User: The target is a bacterial CopG family transcriptional regulator.
Target sequence: MGERKFKQSDYMSLQLMEIESFRMALSHQSEENVSFQDAVVLWIAQGYADEFRTQYMKNKGEAEPATA
Starting nanobody, numbered straight along the chain: QVQLVESGGGPVEAGGSLRLSCAASGRTSDINAMAWFRQAPGKEREFLSVLRSFSNFPSIADSVKGRFTMSRDPAKITVYLQMNGLKPEDTAVYYCAATTRRRLPGLYSPEDFDDWGQGTQVTVSS

The two are predicted to dock like this:
Amino acid sequence: MGERKFKQSDYMSLQLMEIESFRMALSHQSEENVSFQDAVVLWIAQGYADEFRTQYMKNKGEAEPATA
Amino acid sequence: QVQLVESGGGPVEAGGSLRLSCAASGRTSDINAMAWFRQAPGKEREFLSVLRSFSNFPSIADSVKGRFTMSRDPAKITVYLQMNGLKPEDTAVYYCAATTRRRLPGLYSPEDFDDWGQGTQVTVSS
Repeated sequence: MGERKFKQSDYMSLQLMEIESFRMALSHQSEENVSFQDAVVLWIAQGYADEFRTQYMKNKGEAEPATA
Repeated sequence: QVQLVESGGGPVEAGGSLRLSCAASGRTSDINAMAWFRQAPGKEREFLSVLRSFSNFPSIADSVKGRFTMSRDPAKITVYLQMNGLKPEDTAVYYCAATTRRRLPGLYSPEDFDDWGQGTQVTVSS
């Protein structure tokens, strides 16, 4: 279909994948296991949540690689 | 210090495609983001896209959304700019940039980046 609506579940899935990648990078840099919850706190505190939302809204209607 | 080398530029007809590459060397483990900019004659450098080292989700400028995409080698030391539907207005020197800053919101201005390549010329003819 050429008309894809924003879906909350797609937004959440993509953001959670990005946060997990961020968590892995944090853990690598600190040589400690950073919990997902701590990564979420830092994701918000460092402004990435807002930035992800802004860029996702720009890209609405273009599926991330799997099905567009 | 990080060294950046762009390649893949050249002449192309309007409507054509090019894929630019930027290879990073030196202290690449310190890189936290890489970006593409361009500069047409007589104009300031224009932000095109940025990809943070932890992320697979690039930020892309509205002016080229839908035509340009940014990607990265899995080793994260080479980034690419795929340019489709090229127009004469895309004629410019294209630059790769990198930063080691740990706080990565923004990164849309040349002042946000510490290391720059020498650029590769893209010339789009009608």
The complexes and the verdicts on binding are both computed, not measured. Take F54→M/F57→L first, two mutations in CDR2 that swap aromatic rings for flexible or branched greasy chains. Does the binder become less sticky toward the target?

Model: Yes, it is predicted to be less sticky. The model finds no dependable placement for the starting nanobody, and none for this variant, so neither residue can be tied to a target contact before or after. Both mutations keep the side chains hydrophobic but remove a flat ring, and that loss may matter. The start remains the current lead.

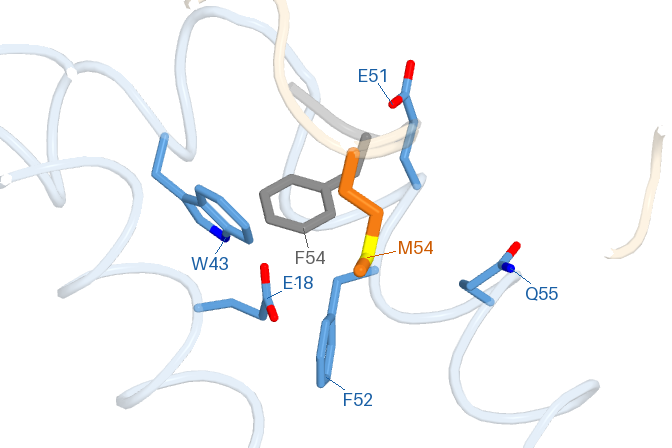
F54→M in close-up, with the old side chain gray, the new one orange and target residues E18, W43, E51, F52 and Q55 blue; the old binder is laid onto the new pose. Each close-up shows one of several predicted models, with close polar atoms joined by dashes; a bond that most other predictions lack is treated as absent in the text.

User: Next is F54→L/R102→Q. Position 54 gets a shorter aliphatic chain, while R102, in CDR3, loses its positive charge but stays polar. How would you characterise the impact on the bound state?

Model: The bound state is destabilised, according to the prediction. Again there is no trustworthy pose on either side of the change, so the contacts cannot say which mutation does the harm. Leucine, like methionine before it, is greasy without being aromatic, which fits the idea that a ring is useful at 54. The start still leads.

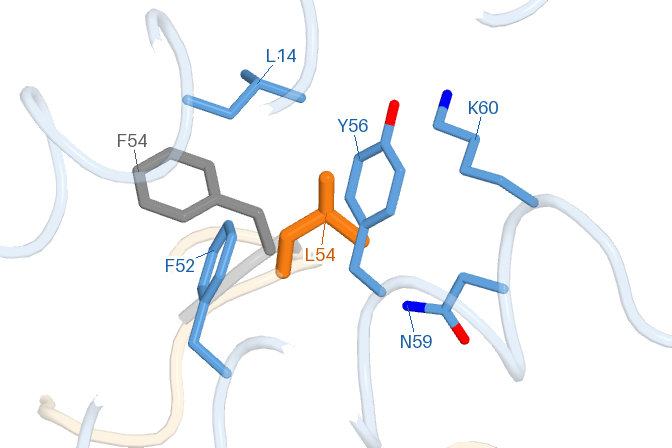
F54→L beside target residues L14, F52, Y56, N59 and K60, with the old binder laid onto the new pose.

User: Now R52→M/S59→Y, both in CDR2. One removes a positive charge, and the other turns a small polar residue into a large aromatic one. Does this variant outperform the current lead at binding?

Model: No, it is expected to underperform. Neither residue has a contact that can be read with confidence, before or after. Methionine cannot offer the charge or hydrogen bonding of arginine, and tyrosine needs far more room than serine; either could be the problem, and the pair does not separate them. The start stays in place.

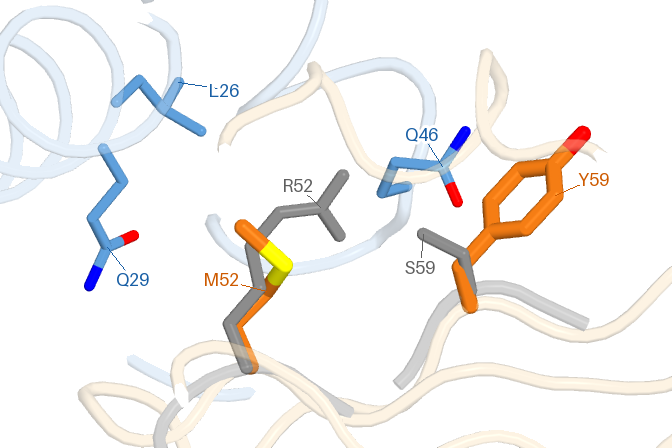
R52→M and S59→Y near target residues L26, Q29 and Q46, with the old binder laid onto the new pose.

User: What about S55→W/Y108→L? The small S55 in CDR2 becomes the largest side chain available, and Y108 in CDR3 gives up its ring and hydroxyl. Is it a stronger binder?

Model: No, it's a weaker binder by prediction. With no reliable pose for either version, the contacts leave the result unexplained. Tryptophan could be too bulky for a spot that holds serine, and leucine can no longer hydrogen-bond through its side chain, but these are only possibilities. The start is kept.

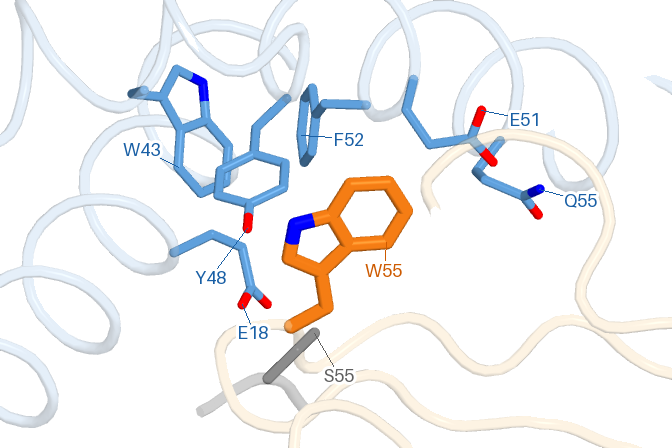
S55→W with target residues E18, W43, Y48, E51, F52 and Q55.

User: Then R52→N/S55→Y, again in CDR2. Position 52 stays polar but becomes short and uncharged, while 55 takes a tyrosine. Does binding to the target get worse or better?

Model: Worse, most likely, in the model's view. The contacts of both positions remain unresolved. R52 has now been replaced by a greasy residue and by a polar one, each time with a partner mutation and each time with a predicted loss. What the two replacements share is the missing positive charge, so that may count. The start remains the lead.

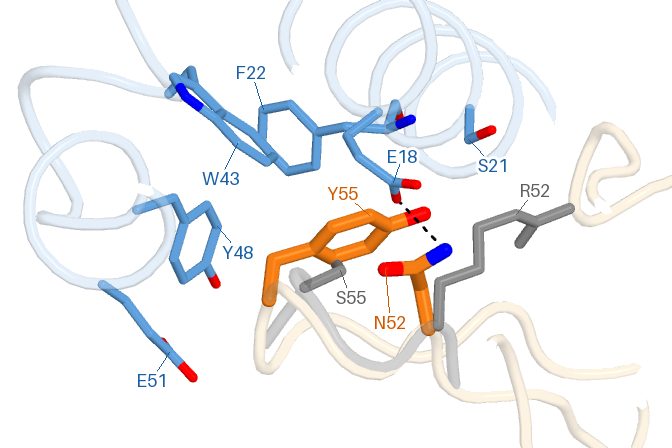
S55→Y and R52→N around target residues E18, S21, F22, W43, Y48 and E51, with the old binder laid onto the new pose.

User: With F54→M/S55→K, methionine returns at 54 and the neighbouring serine becomes a long, positively charged lysine. Does this make the binder less sticky?

Model: Yes, less sticky, as modelled. Still no pose is firm enough to assign contacts. Position 55 has now been given tryptophan, tyrosine and lysine, always alongside another mutation. They differ in charge and aromaticity but are all much larger than serine, so size is the simplest suspect. The start carries on unchanged.

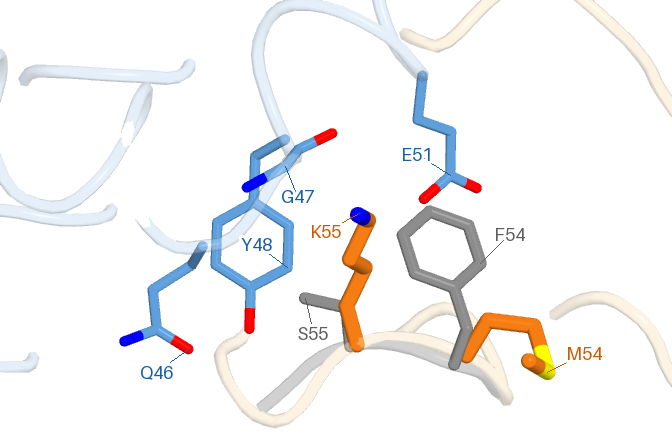
F54→M and S55→K near target residues Q46, G47, Y48 and E51, with the old binder laid onto the new pose.

User: Consider F54→W/R102→H. In CDR2 one aromatic ring is exchanged for a larger one; in CDR3 arginine gives way to a smaller ring that can still hydrogen-bond. How does this affect the bound state?

Model: The bound state is predicted to be stabilised, and both mutations are carried forward in a new lead. The contacts can now be read. W54 lies against the target's F22, A25, W43 and Y48, a largely greasy, aromatic patch on its helices, while H102 touches and hydrogen-bonds to the target's Q29. A broad ring plausibly suits that patch, but the two mutations came together, so neither can claim the gain.

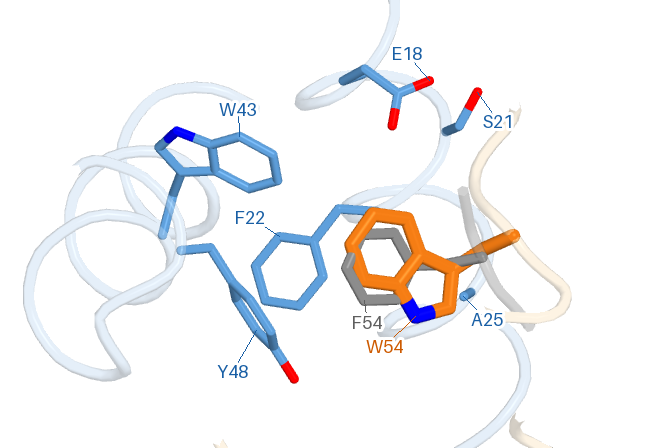
F54→W against target residues E18, S21, F22, A25, W43 and Y48.

User: From that lead, S29→A/W54→F trims a hydroxyl in CDR1 and puts the original phenylalanine back at 54. Does it outperform the current lead?

Model: No, they are predicted to perform alike. S29 has no steady contact with the target, and A29 has none either. F54 still rests on F22, W43 and Y48, giving up A25 and touching S21 instead. It seems that either aromatic ring can serve here. It also hints that the previous gain did not hinge on tryptophan, though two mutations could mask each other. The lead keeps S29 and W54.

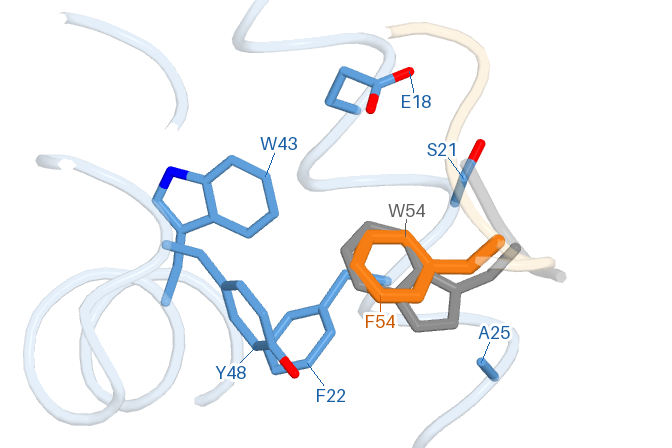
W54→F with target residues E18, S21, F22, A25, W43 and Y48.

User: S59→L/H102→T replaces a small polar CDR2 residue with a greasy one, and the new histidine in CDR3 with a small hydroxyl-bearing residue. Is this a stronger binder?

Model: No, a weaker one, the prediction says. In the lead, S59 sits against the target's Q55, and H102 contacts and hydrogen-bonds to Q29. In the variant neither contact can be placed reliably. Leucine is a poorer match for polar Q55, and threonine has no ring to lay against Q29; either loss could contribute. The lead is unchanged.

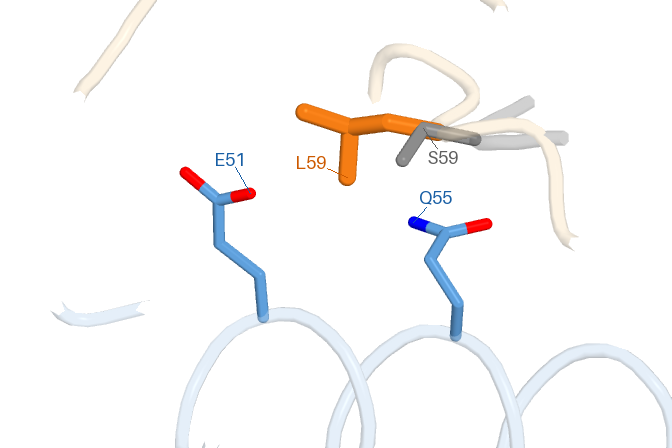
S59→L beside target residues E51 and Q55.

User: Now G106→L/F113→Y, both in CDR3. Glycine, with no side chain, gains a greasy one, and F113 gains a hydroxyl. Does binding get worse or better?

Model: Better, most likely, and both mutations join the lead. G106 only grazes the target's E51, whereas L106 makes fuller contact with it. Residue 113 has no steady contact in either form. The extra surface at 106 is the likelier source of the predicted gain, simply because it is the change the target can feel, but the two were not tested apart.

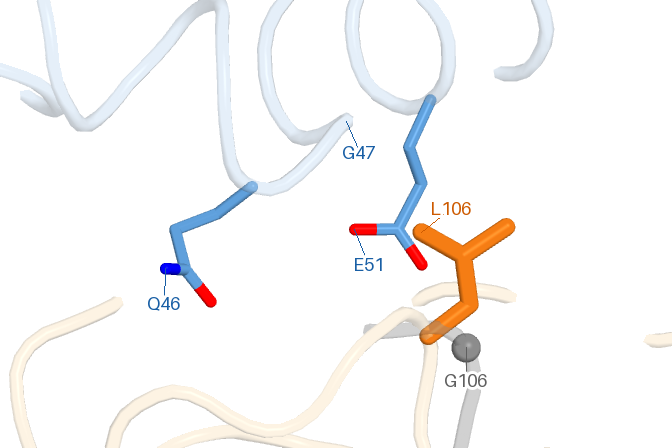
G106→L near target residues Q46, G47 and E51.

User: P105→N/Y108→K also falls in CDR3. A rigid proline becomes a polar asparagine, and a tyrosine becomes a positively charged lysine. Is the binder less sticky now?

Model: No, it becomes far stickier by prediction, and both mutations are kept in the lead. Y108 hydrogen-bonds to the target's E51; K108 forms a salt bridge with that same acid, a natural pairing of opposite charges. Residue 105 has only slight contact with Q46 and Y48 either way. Elsewhere, the binder's L104 now nestles against F22 and Q46, and R52 trades its surface contact with Y48 for a hydrogen bond. The salt bridge probably helps, but the mutations arrived as a pair.

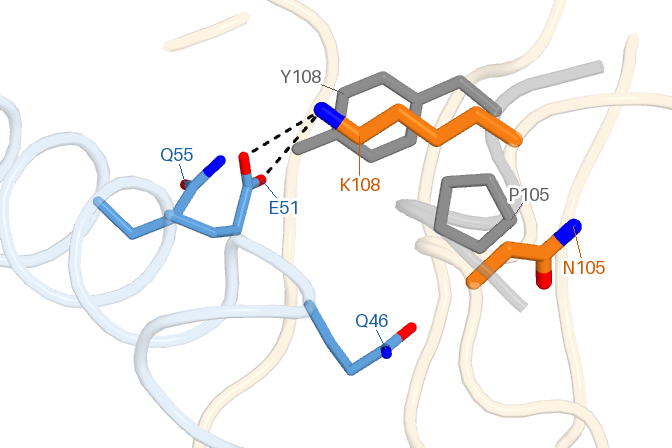
P105→N and Y108→K with target residues Q46, E51 and Q55.

User: L104→F/N105→Y puts two aromatic rings side by side in CDR3. How would you characterise the impact on the bound state?

Model: The bound state is strongly destabilised in the prediction. In the lead, L104 touches the target's F22 and Q46, and its backbone hydrogen-bonds to Y48; N105 is only at the edge of Q46 and Y48. The variant has no dependable pose, so those contacts cannot be traced. Both new side chains are bulkier, and crowding is a reasonable guess. The lead stands.

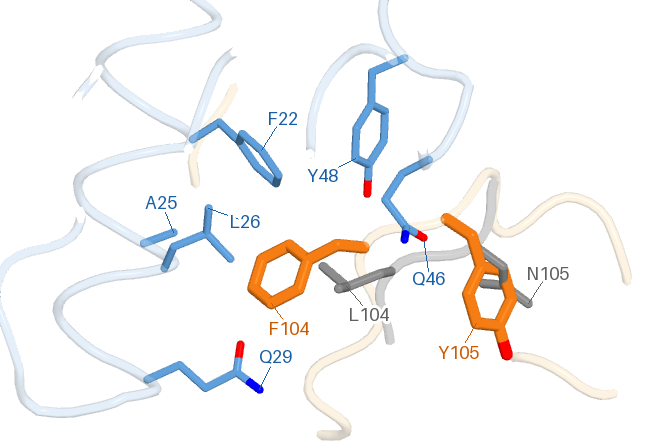
L104→F and N105→Y around target residues F22, A25, L26, Q29, Q46 and Y48.

User: L106→M/K108→E makes a mild greasy swap at one CDR3 position and reverses the charge at the other. Does it outperform the current lead?

Model: No, it is predicted to underperform badly. L106 leans on the target's Y48 and E51, and K108 is salt-bridged to E51. Neither contact can be confirmed in the variant. A glutamate at 108 would bring negative charge towards a negative residue, so repulsion is the likelier cause, although methionine's share is unknown. The lead is retained.

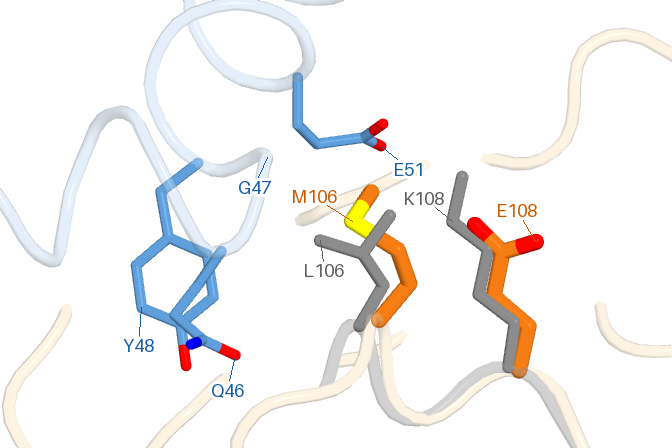
L106→M and K108→E near target residues Q46, G47, Y48 and E51, with the variant laid onto the earlier design's pose.

User: W54→N/H102→Y swaps the CDR2 tryptophan for a small polar residue and the CDR3 histidine for a larger ring. Is it a stronger binder?

Model: No, it's a much weaker binder as computed. W54 covers the target's S21, F22, A25, W43 and Y48, and H102 sits against Q29; the variant gives no reliable version of either contact. Asparagine is small and polar, a poor substitute on a mostly greasy patch, which probably costs binding. Tyrosine at 102 may add to the loss. The lead does not move.

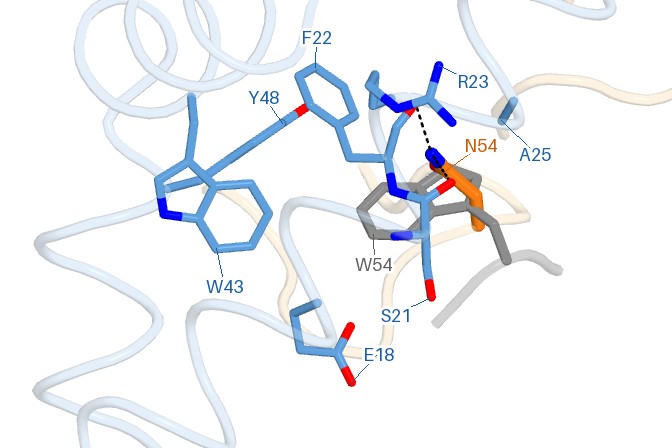
W54→N with target residues E18, S21, F22, R23, A25, W43 and Y48.

User: W54→Q/N105→V tries a longer polar chain at 54 and a branched greasy one at 105. Does binding get worse or better?

Model: Much worse, most likely. The same W54 contacts are at stake, and once more the variant has no pose to rely on. Glutamine is longer than asparagine but equally non-aromatic and polar, so the mismatch with the greasy patch looks similar. N105 makes only slight contact with Q46 and Y48, which offers little to explain any effect of valine. The lead holds.

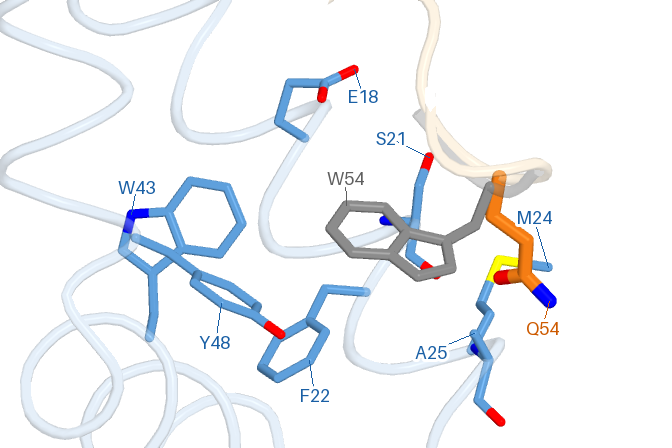
W54→Q near target residues E18, S21, F22, M24, A25, W43 and Y48, with the variant laid onto the earlier design's pose.

User: F57→Y/K108→R is conservative on paper: a hydroxyl is added to a CDR2 ring, and one positive residue replaces another in CDR3. Does the binder become less sticky?

Model: Yes, far less sticky, by prediction. F57 lies against the target's E18, F52, Q55 and Y56, and K108 pairs with E51; neither arrangement survives with any confidence. Arginine keeps the positive charge, so lost charge cannot be the reason. The added hydroxyl or arginine's different shape might be, but the contacts do not settle it. The lead remains.

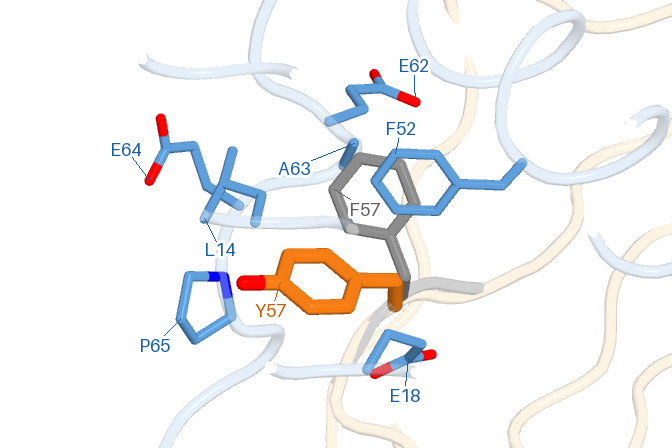
F57→Y beside target residues L14, E18, F52, E62, A63, E64 and P65.

User: L104→F/K108→A brings phenylalanine back to 104 and cuts the lysine down to a methyl group. What happens to the bound state?

Model: It is heavily destabilised, the model predicts. L104's contacts with the target's F22 and Q46 are no longer dependable, nor is the salt bridge from K108 to E51. Alanine has no charge to offer E51, which likely hurts. Phenylalanine at 104 has now accompanied two large predicted losses, each time with a partner that could share the blame. The lead is untouched.

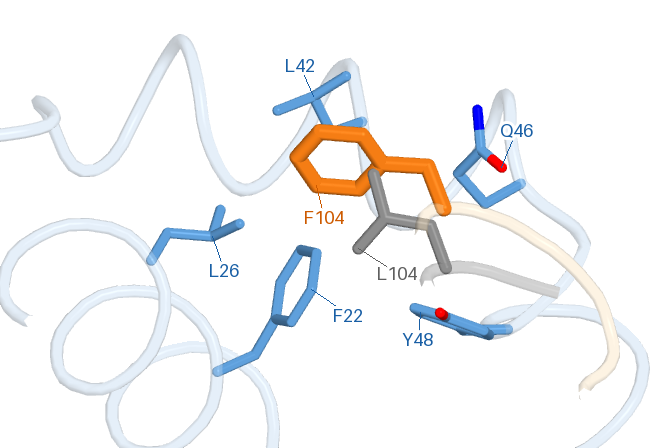
L104→F with target residues F22, L26, L42, Q46 and Y48.

User: P58→L/L106→R loosens a rigid CDR2 proline and puts a long, charged side chain at 106. Does this variant outperform the current lead?

Model: No, it is expected to fall far short. P58 touches the target's A66, in a loop, while L106 rests on Y48 and E51; neither contact can be placed reliably in the variant. Arginine's charge could in principle attract E51, so the result suggests that attraction alone is not enough at 106. Which mutation costs more is unclear. The lead is kept.

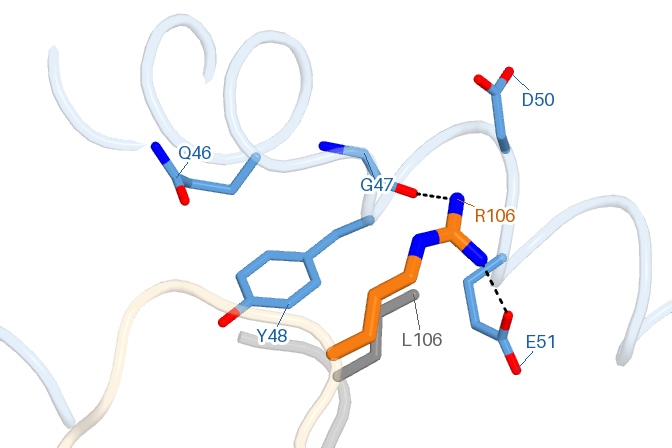
L106→R near target residues Q46, G47, Y48, D50 and E51.

User: Which design finishes as the overall best, and what does it change?

Model: It is the lead formed by P105→N/Y108→K, which also carries F54→W, R102→H, G106→L and F113→Y. It is predicted to bind far better than the start, and its modelled interface is confident.
Final design: QVQLVESGGGPVEAGGSLRLSCAASGRTSDINAMAWFRQAPGKEREFLSVLRSWSNFPSIADSVKGRFTMSRDPAKITVYLQMNGLKPEDTAVYYCAATTRHRLNLLKSPEDYDDWGQGTQVTVSS

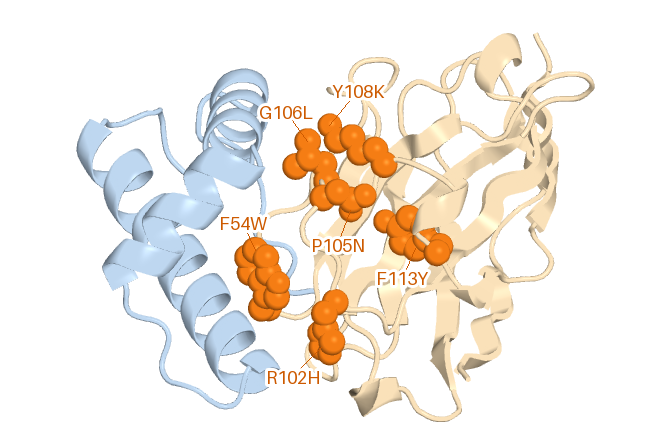
The whole final complex, with the target pale blue, the binder pale orange and the side chains that differ from the start shown as orange spheres.

User: So what does this target want from a binder?

Model: The predictions favor a CDR2 and CDR3 that together cover the target's helices, with CDR2 also reaching the loop around A66. At 54, use an aromatic ring over F22, W43 and Y48: tryptophan and phenylalanine look interchangeable, while the aliphatic and polar replacements all accompany losses. At 57, keep phenylalanine against F52 and Y56; leucine and tyrosine both coincide with weaker predictions.

Keep 55 and 59 small and polar. In the final model S55 hydrogen-bonds to E18 and S59 to E51, and every larger replacement tried comes with a loss. R52, hydrogen-bonded to Y48, is also best left alone, as is P58 against A66.

In CDR3, histidine at 102 suits Q29 better than the alternatives tried, and leucine is favored at both 104 and 106. At 108, lysine answers the acid E51. Avoid a negative or neutral residue there, and don't assume arginine will do the same job. Position 105 touches little, yet asparagine is the safest choice seen. Positions 29 and 113 make no steady contact, so they offer little to build on.

Most of these mutations were paired, so the single-position lessons are leanings, not proofs, and whether the final design really binds is unknown.